# Mutating an antibody Fv against an archaeal DUF4325 domain-containing protein

Target, the DUF4325 domain-containing protein: MITCQSETILSLRAQVSSNLALRYSADDLFDYINNLNESRIVLDFSGIESITRSFAHQYILNKSKSNKQIVECDVPINIKPMFELVERQHSNQRREAIIAI

Starting Fv (heavy chain H: and light chain L:, each numbered sequentially): VH: EVQLVQSGAEVKKPGASVKVSCEASGYTLTSSFLNWVRQATGQGPEWMGWMNPKNGDTGYAQKFQGRVTLTGDTSISTAYMELSSLRSEDTAVYYCAREALDYGFLGVLYLDLWGRGTLVTVSS VL: DIVMTQSPSILSASVGDRVTITCRASQTIDYRLAWYQQKPAEAPKLLIYKASTLQSGVPSRFSGSGSGTEFTLTISSLQPDDFGIYYCQQRLPSQMNFGQGTKVEIK

Predicted starting complex, target first:
């Protein structure tokens, strides 16, 4: 079955950069996302070449606080390990859902 | 005692409409999206669409675009699925189901709570 | 659209057997896969999400594995309560598709 409407696809490369380096870039991304009208946002990771721990950490934190349903697609294989590392550190801190205003 | 309580079985004639209700009990309706899935006898589940109770936003499966309307009324913690221009092929059990989000990276959307289903029979 | 293909369609096994059900996606879905169990006259019940994470309250004899295009559900020691139909399900941004189902019958 095909959903034919309501989901927004954002190119992460176009919205930020092919090299995801700065913590503030993750903040700017989520400021933009959180002001969209759509409830479900698809982030397209096509063309992303690199990521820093600082960006990945801030991304995960901001995602946990967002009221949007954010779904990542086309994530390059070389990017996944950084997110998995940061995700383990984040879950060990046992964050409450109320922080995700 | 978290549950989704659906309205009772319906019998309809071809060309009519049906509106099935789904009441959230034991959790806050607006905390998650609701999906509607139907299942004809002897067949697998068929996704119809999702609805965000917070703002009324929806996404419909292509097959049902133009015939299905998903709505909610947060004041009574209830979601609705309306299907118009009914045909005999629409005879099925209709489920509402709560969407859960894994907050991790590559978050996965899955249906963690289902109503018991509402049988809709379309016959002359 | 992404087609989800399960095998086998019907599986007959004895209590205590190790049972394996496979699900193939027509293109990669990473680990965006869930498994559901449906008993007669009941709604589907979530067993596993994220390909391998067991839902709360599901017996540990159930396990899932795989990523990309090929996934398995394993029941390590089949119990009488485990007969029914099993569905895999994927969720991409614009679609949600279920497999056609695998019926597990007790011999």
């Amino acid at each position: 079955m095909i959903t034919c409407q309501s989901e927004t696809i954002l190119s992460l490369r176009a919205q930020v950069s092919s090299n995801l380096a700065l913590r503030y870039s993750a903040d700017d991304l989520f400021d933009y996302i959180n002001n969209l009208n759509e409830s479900r946002i698809v982030l397209d990771f096509s063309g992303i070449e690199s990521i820093t721990r600082s960006f990945a950490h801030q991304y995960i934190l901001n995602k946990s606080k967002s009221n949007k349903q954010i779904v990542e697609c086309d994530v390059p294989i070389n990017i996944k390990p950084m997110f998995e590392l940061v995700e383990r550190q984040h879950s060990n801190q046992r964050r409450e859902a109320i922080i995700a205003i | 005692e978290v549950q989704l309580v659906q309205s009772g079985a319906e019998v309809k004639k071809p060309g009519a409409s049906v509106k099935v209700s789904c009441e959230a009990s034991g959790y806050t309706l607006t905390s998650s999206f609701l999906n509607w899935v139907r299942q004809a006898t002897g067949q697998g589940p068929e996704w119809m669409g999702w609805m965000n109770p917070k703002n009324g936003d929806t996404g419909y499966a292509q097959k049902f675009q133009g015939r299905v309307t998903l709505t909610g009324d947060t004041s009574i913690s209830t979601a609705y699925m309306e299907l118009s221009s009914l045909r005999s092929e629409d005879t099925a059990v209709y489920y509402c189901a709560r969407e859960a989000l894994d907050y991790g990276f590559l978050g996965v959307l899955y249906l963690d709570l289902w109503g018991r289903g509402t049988l809709v029979t379309v016959s002359s | 659209d992404i087609v989800m293909t399960q095998s086998p369609s019907i599986l007959s096994a004895s209590v205590g057997d190790r049972v394996t059900i496979t699900c193939r996606a027509s293109q990669t879905i990473d680990y965006r896969l869930a498994w559901y169990q449906q008993k007669p006259a009941e709604a589907p019940k979530l067993l596993i999400y994220k390909a391998s994470t067991l839902q709360s309250g599901v017996p540990s004899r159930f396990s899932g594995s795989g990523s990309g295009t090929e996934f398995t559900l394993t029941i390590s020691s089949l119990q009488p309560d485990d007969f029914g139909i099993y569905y895999c399900q994927q969720r991409l941004p614009s679609q949600m598709n279920f497999g056609q189902g695998t019926k597990v019958e007790i011999k």

All structures and binding changes below were computed rather than measured, and reflect how a prediction model judged each variant's interface.

## Step 1: L:Arg91Leu

The CDR-L3 mutation L:Arg91Leu was predicted to be beneficial. The arginine had formed a salt bridge with target Glu7, but it also lay near the positively charged target Arg40. Leucine made no steady contact, and the packing of L:Pro93 moved from target Val42 to Arg40. Relieving the repulsion probably outweighed losing the salt bridge. This variant became the template, the design on which further mutations were made.

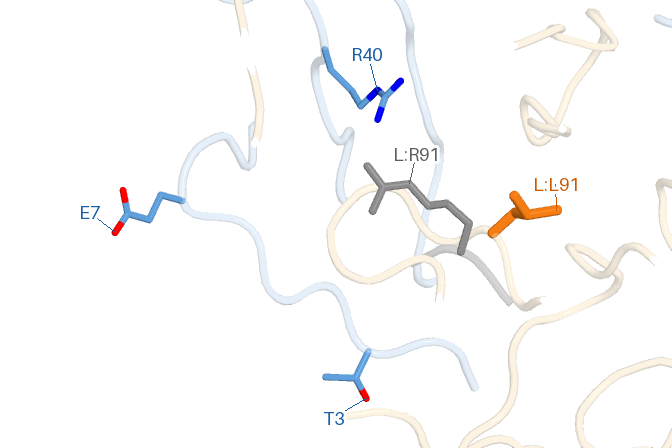
L:Arg91Leu with target Thr3, Glu7 and Arg40, showing the old side chain in gray, the new one in orange and the target in blue. In every panel, a dashed line is a polar contact in that particular model; some don't hold up in repeat predictions, and the text doesn't count them.

## Step 2: H:Phe105Tyr

In CDR-H3, H:Phe105Tyr was predicted to be neutral and was not kept. Phenylalanine had rested against a largely hydrophobic target patch comprising Phe45, Tyr59, Ile60, Glu72, Val75 and Phe83. Tyrosine lay instead against Lys80, Phe83 and Glu84, keeping a backbone hydrogen bond to Glu87 and adding one to Lys63. The new contacts apparently compensated for the old.

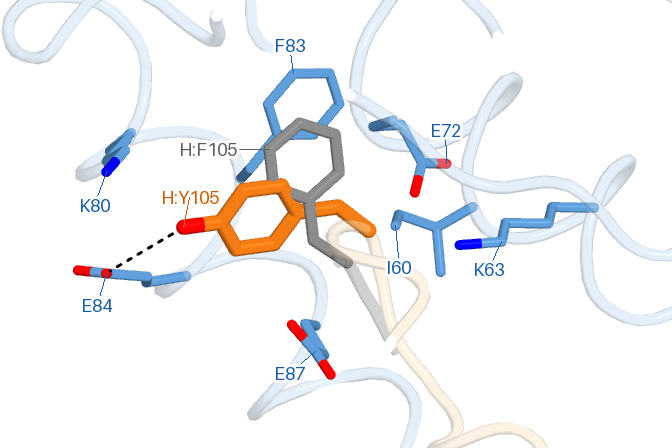
H:Phe105Tyr with target residues including Lys63, Lys80, Phe83 and Glu84.

## Step 3: H:Leu109Pro

The modelled interface was essentially unchanged by H:Leu109Pro, so the template stood. This CDR-H3 leucine had only grazed target Arg40 and Gln69, and proline still brushed Arg40, suggesting that there had been little contact to lose.

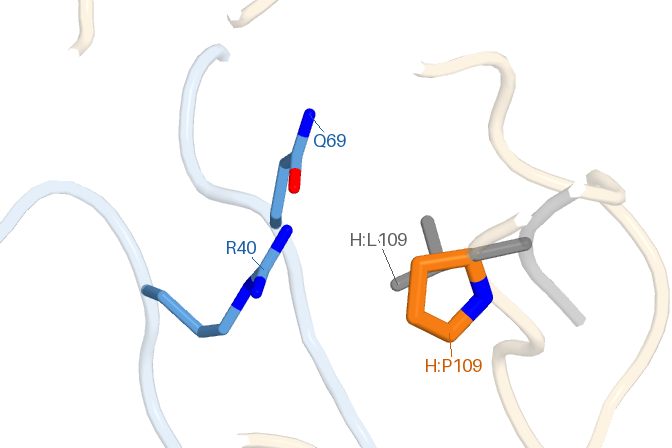
H:Leu109Pro beside target Arg40 and Gln69.

## Step 4: H:Phe105His

H:Phe105His produced a large predicted loss and was discarded. The variant could not be placed reliably on the target, leaving its contacts unknown. Histidine's smaller, more polar ring may have been a poor substitute against target Phe45, Val75 and Phe83.

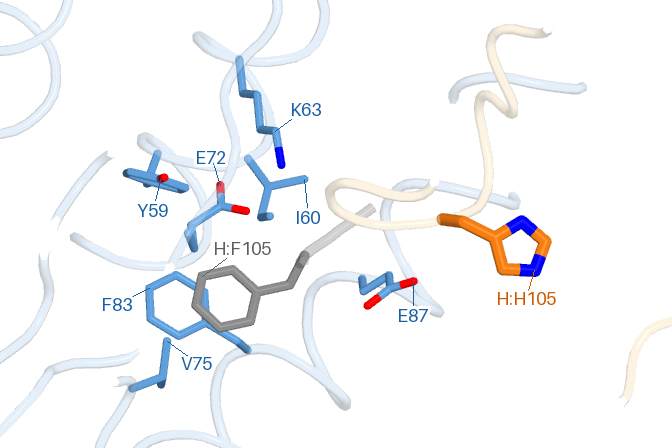
H:Phe105His, superimposed on the template's pose, with target residues including Tyr59, Val75 and Phe83.

## Step 5: L:Pro93Glu

The calculation strongly disfavored L:Pro93Glu, and the template kept its CDR-L3 proline. That residue had packed against target Arg40 and Val71. Although glutamate might in principle pair with the arginine, no dependable binding arrangement emerged. Losing proline's rigidity or placing a charge near the valine could have been responsible.

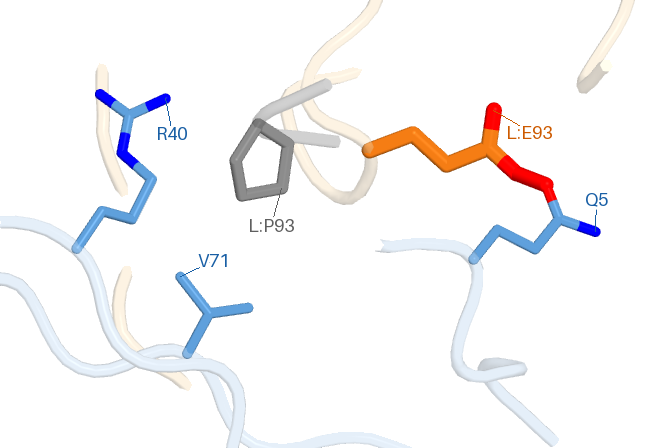
L:Pro93Glu near target Gln5, Arg40 and Val71.

## Step 6: H:Leu106Tyr

With H:Leu106Tyr the modelled interface deteriorated, and the mutation was dropped. The CDR-H3 leucine had leaned on target Glu72. A bulkier ring may have fitted poorly there, but the variant's placement was too uncertain to confirm this.

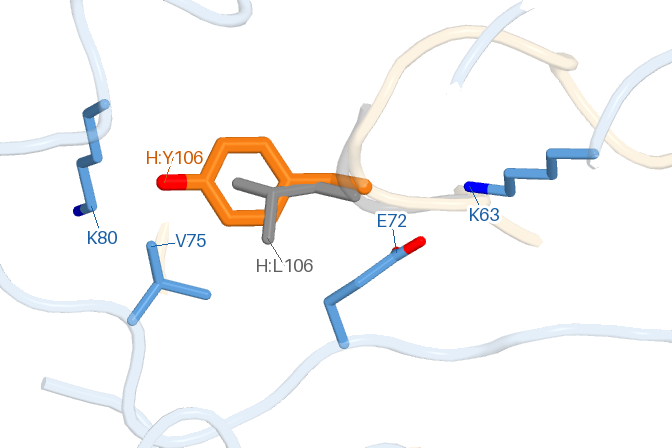
H:Leu106Tyr with target Lys63, Glu72, Val75 and Lys80.

## Step 7: H:Asp57Ala

The CDR-H2 mutation H:Asp57Ala was predicted to be strongly deleterious and was rejected. Aspartate had packed against target Ser39 and hydrogen-bonded to both its backbone and its side chain. Alanine's methyl group can make neither bond, a plausible cause of the loss, although the variant gave no trustworthy structure of the complex.

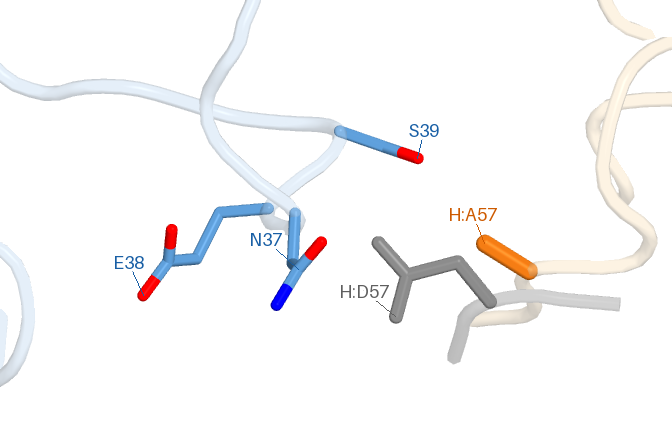
H:Asp57Ala beside target Asn37, Glu38 and Ser39.

## Step 8: H:Gly107Ser

The modelled interface improved with H:Gly107Ser in CDR-H3. Glycine had offered only a backbone hydrogen bond to target Glu72. Serine preserved it and added hydrogen bonds to target Lys63 and the backbone of Ile70. Its small hydroxyl-bearing side chain thus seemed to tie the loop to both a helix and a strand of the target. The mutation joined L:Arg91Leu in the template.

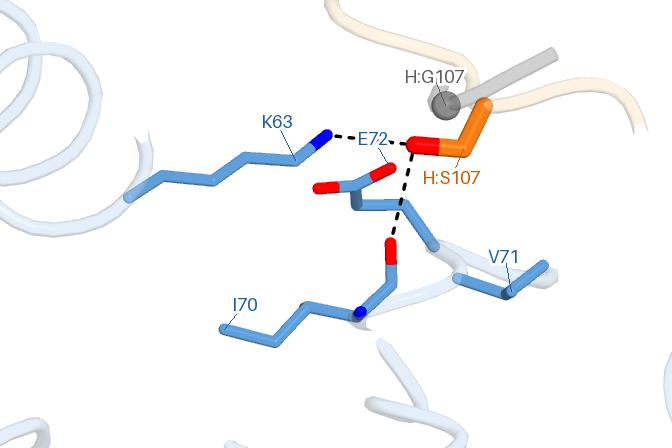
H:Gly107Ser with target Lys63, Ile70, Val71 and Glu72.

## Step 9: L:Asp30Ser

A predicted loss followed L:Asp30Ser, which was not retained. The CDR-L1 aspartate had formed a salt bridge with target Lys80, which the shorter, uncharged serine scarcely reached. L:Pro93 also lost its packing against target Val42, regained in the previous step. The charge pair therefore appeared to be useful.

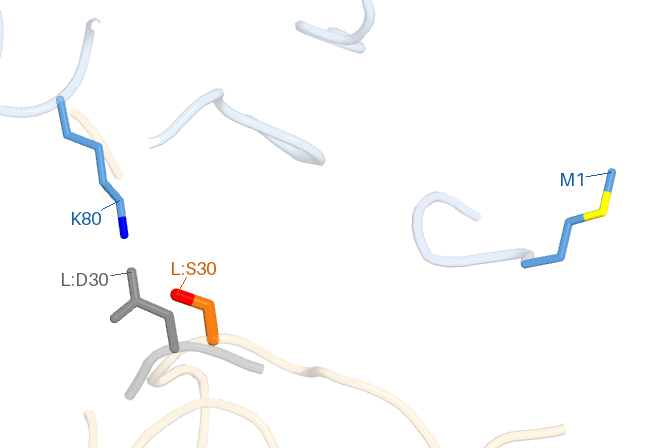
L:Asp30Ser with target Met1 and Lys80.

## Step 10: H:Glu99Leu

The modelled interface deteriorated sharply with H:Glu99Leu, so the template kept this CDR-H3 glutamate. It had made a salt bridge with target Arg40 and a hydrogen bond to Gln69, whereas leucine merely skimmed Gln69. The Fv shifted, bringing H:Asp102 near the like-charged target Glu87 and separating H:Trp50 from target Ser39. New packing of L:Thr28 on target Met1 and L:Asp30 on Ile2 did not compensate. Glutamate's polar contacts probably helped fix the orientation of the whole Fv.

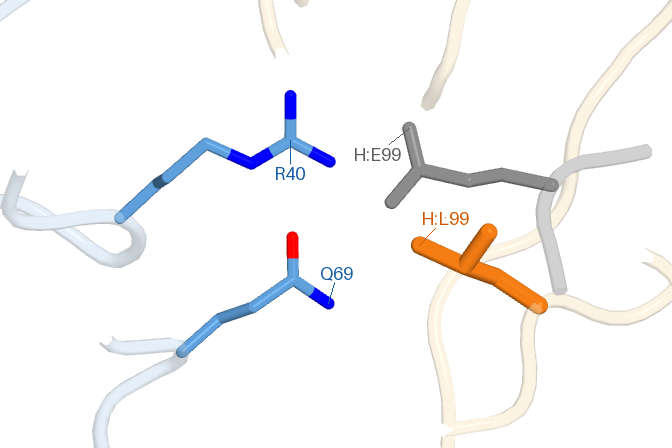
H:Glu99Leu with target Arg40 and Gln69.

## Step 11: H:Thr58Ala

The calculation was indifferent to H:Thr58Ala in CDR-H2, and the template was unchanged. Neither residue maintained contact with the target, so trimming the side chain presumably removed nothing the interface needed.

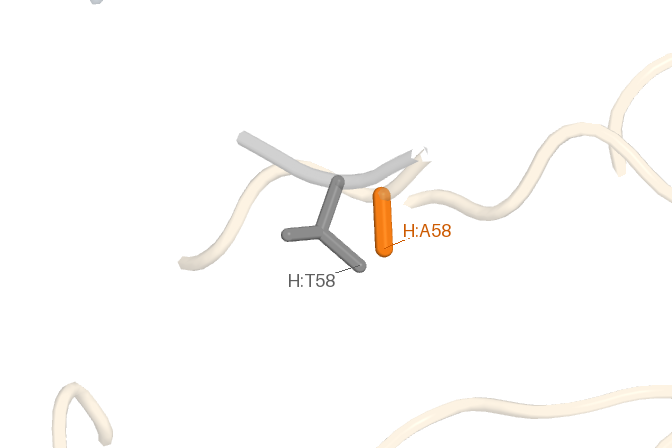
H:Thr58Ala, with no target residue near enough to be drawn.

## Step 12: L:Gln27Asn

L:Gln27Asn brought neither a predicted gain nor a loss and was left out. Both amides made only marginal contact with target Thr3, consistent with a peripheral role for this CDR-L1 position.

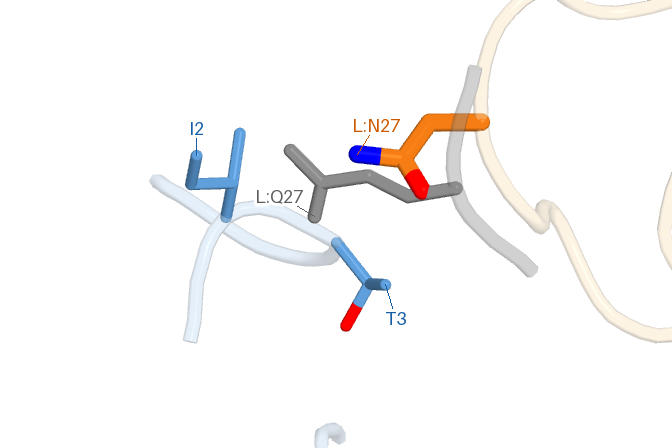
L:Gln27Asn near target Ile2 and Thr3.

## Step 13: L:Pro93Leu

L:Pro93Leu was disfavored by the calculation and set aside. Leucine packed against the same target residues as proline, Arg40, Val42 and Val71, so the contacts did not explain the loss. Since both charged and hydrophobic replacements had fared worse, proline's constraint on the loop backbone may have been what mattered.

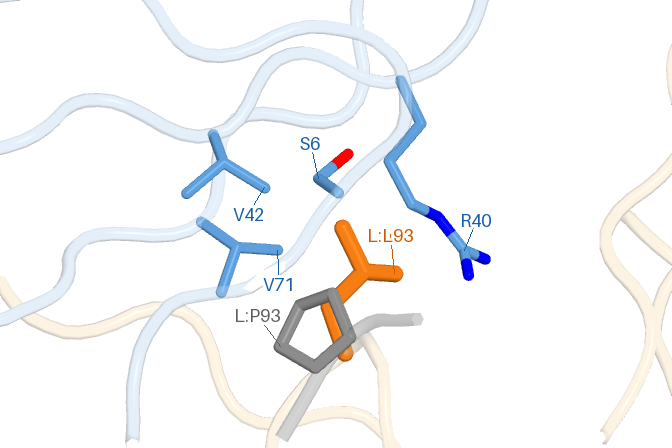
L:Pro93Leu with target Ser6, Arg40, Val42 and Val71.

## Step 14: L:Gln95Pro

In CDR-L3, L:Gln95Pro was predicted to be neutral and was not adopted. Glutamine's hydrogen bond to target Gln5 gave way to a glancing contact, and L:Pro93 lost its packing on target Val42. Meanwhile, L:Gln27 gained a hydrogen bond to target Thr3, and L:Thr28 and L:Asp30 settled against target Met1 and Ile2, respectively. These changes may have cancelled out.

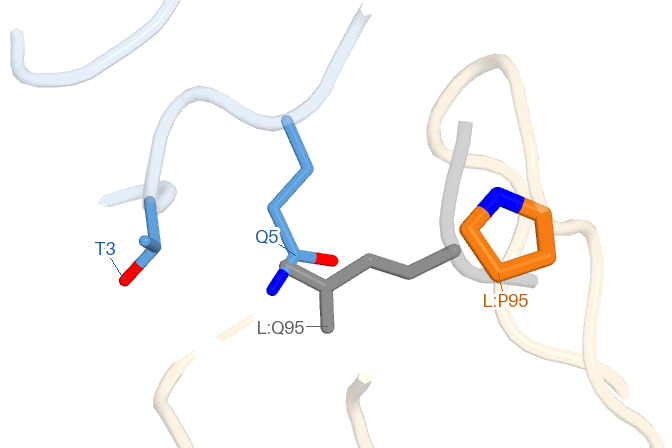
L:Gln95Pro beside target Thr3 and Gln5.

## Step 15: H:Phe105Arg

H:Phe105Arg led to a predicted loss, and phenylalanine stayed in the template. Arginine lay along target Phe83, Glu84 and Glu87 and formed a salt bridge with Glu84, while L:Arg32 gained another with target Glu72. However, position 105 gave up its packing on target Phe45, Tyr59, Glu72 and Val75 and its backbone hydrogen bonds, and L:Pro93 no longer packed against target Val42. The added charge pairs apparently could not replace what the aromatic ring had provided.

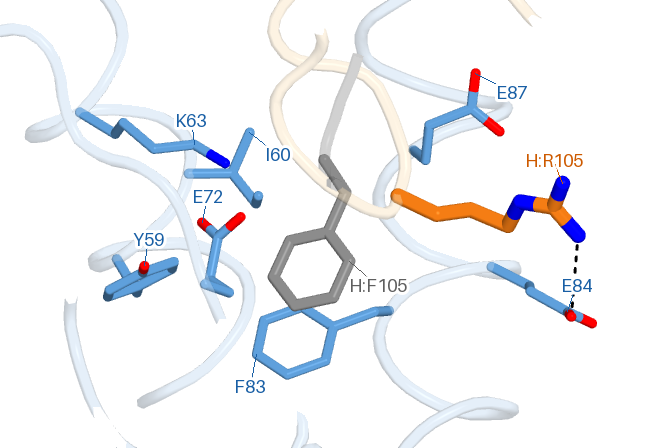
H:Phe105Arg with target residues including Tyr59, Phe83, Glu84 and Glu87.

## Step 16: H:Leu101Tyr

The calculation favored H:Leu101Tyr, which entered the template. The CDR-H3 leucine had hardly reached target Gln69, whereas tyrosine packed against it and hydrogen-bonded to the backbone of Ile70. A longer side chain with a polar tip seemed better suited to this strand. Elsewhere, L:Arg32 gained a salt bridge with target Glu72, and H:Phe105 exchanged its backbone hydrogen bond to target Glu87 for packing against that residue.

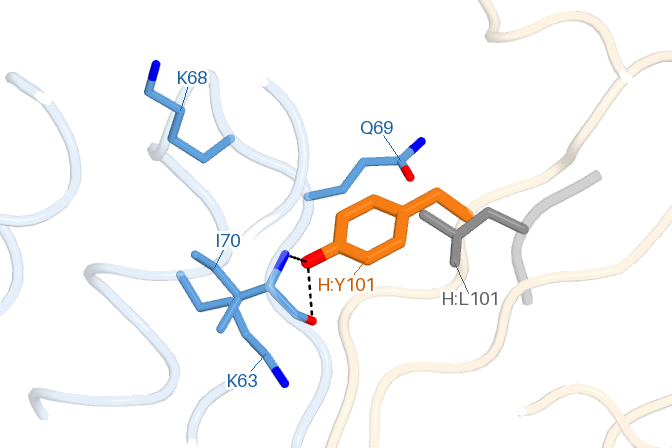
H:Leu101Tyr with target Lys63, Lys68, Gln69 and Ile70.

## L:Arg91Leu/H:Gly107Ser/H:Leu101Tyr

The best design carried L:Arg91Leu/H:Gly107Ser/H:Leu101Tyr. It showed a large predicted gain over the starting Fv, and its interface was modelled with moderate confidence.

Final Fv: VH: EVQLVQSGAEVKKPGASVKVSCEASGYTLTSSFLNWVRQATGQGPEWMGWMNPKNGDTGYAQKFQGRVTLTGDTSISTAYMELSSLRSEDTAVYYCAREAYDYGFLSVLYLDLWGRGTLVTVSS VL: DIVMTQSPSILSASVGDRVTITCRASQTIDYRLAWYQQKPAEAPKLLIYKASTLQSGVPSRFSGSGSGTEFTLTISSLQPDDFGIYYCQQLLPSQMNFGQGTKVEIK

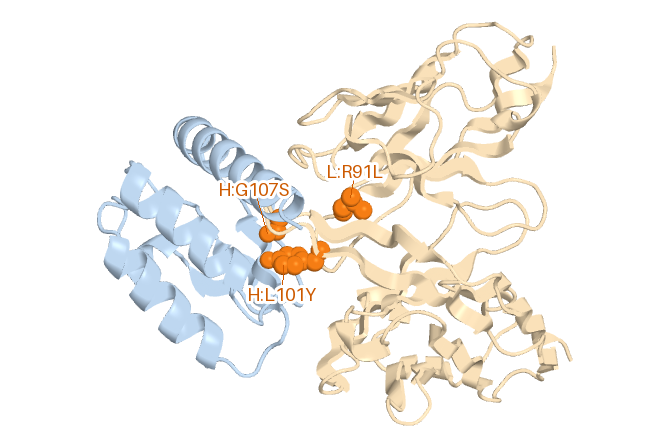
The final complex, with the target in pale blue, the Fv in pale orange and the mutated side chains as orange spheres.

## What the predictions favored against this target

Around target Ser39 and Arg40, the predictions favored acidic partners: H:Asp57 to hydrogen-bond with the serine and H:Glu99 to pair with the arginine. H:Phe33, H:Trp50, H:Asn52 and H:Asn55 also contacted this region but were never varied. Nearby, uncharged L:Leu91 was preferred to arginine, and rigid L:Pro93 to either replacement.

Along the target strand from Gln69 to Glu72, predicted gains came from hydroxyl-bearing residues that bonded to the backbone of Ile70, namely the small H:Ser107 and the longer H:Tyr101. Beside target Phe83, H:Phe105 tolerated tyrosine, suggesting a preference for a large, uncharged aromatic ring. Target Lys80 was better served by acidic L:Asp30 than by serine.

The changes to avoid, according to the calculation, were removing the carboxylates of H:Asp57, H:Glu99 or L:Asp30, placing positive charge near target Arg40, replacing L:Pro93, exchanging H:Phe105 for histidine or arginine, and enlarging H:Leu106 to tyrosine.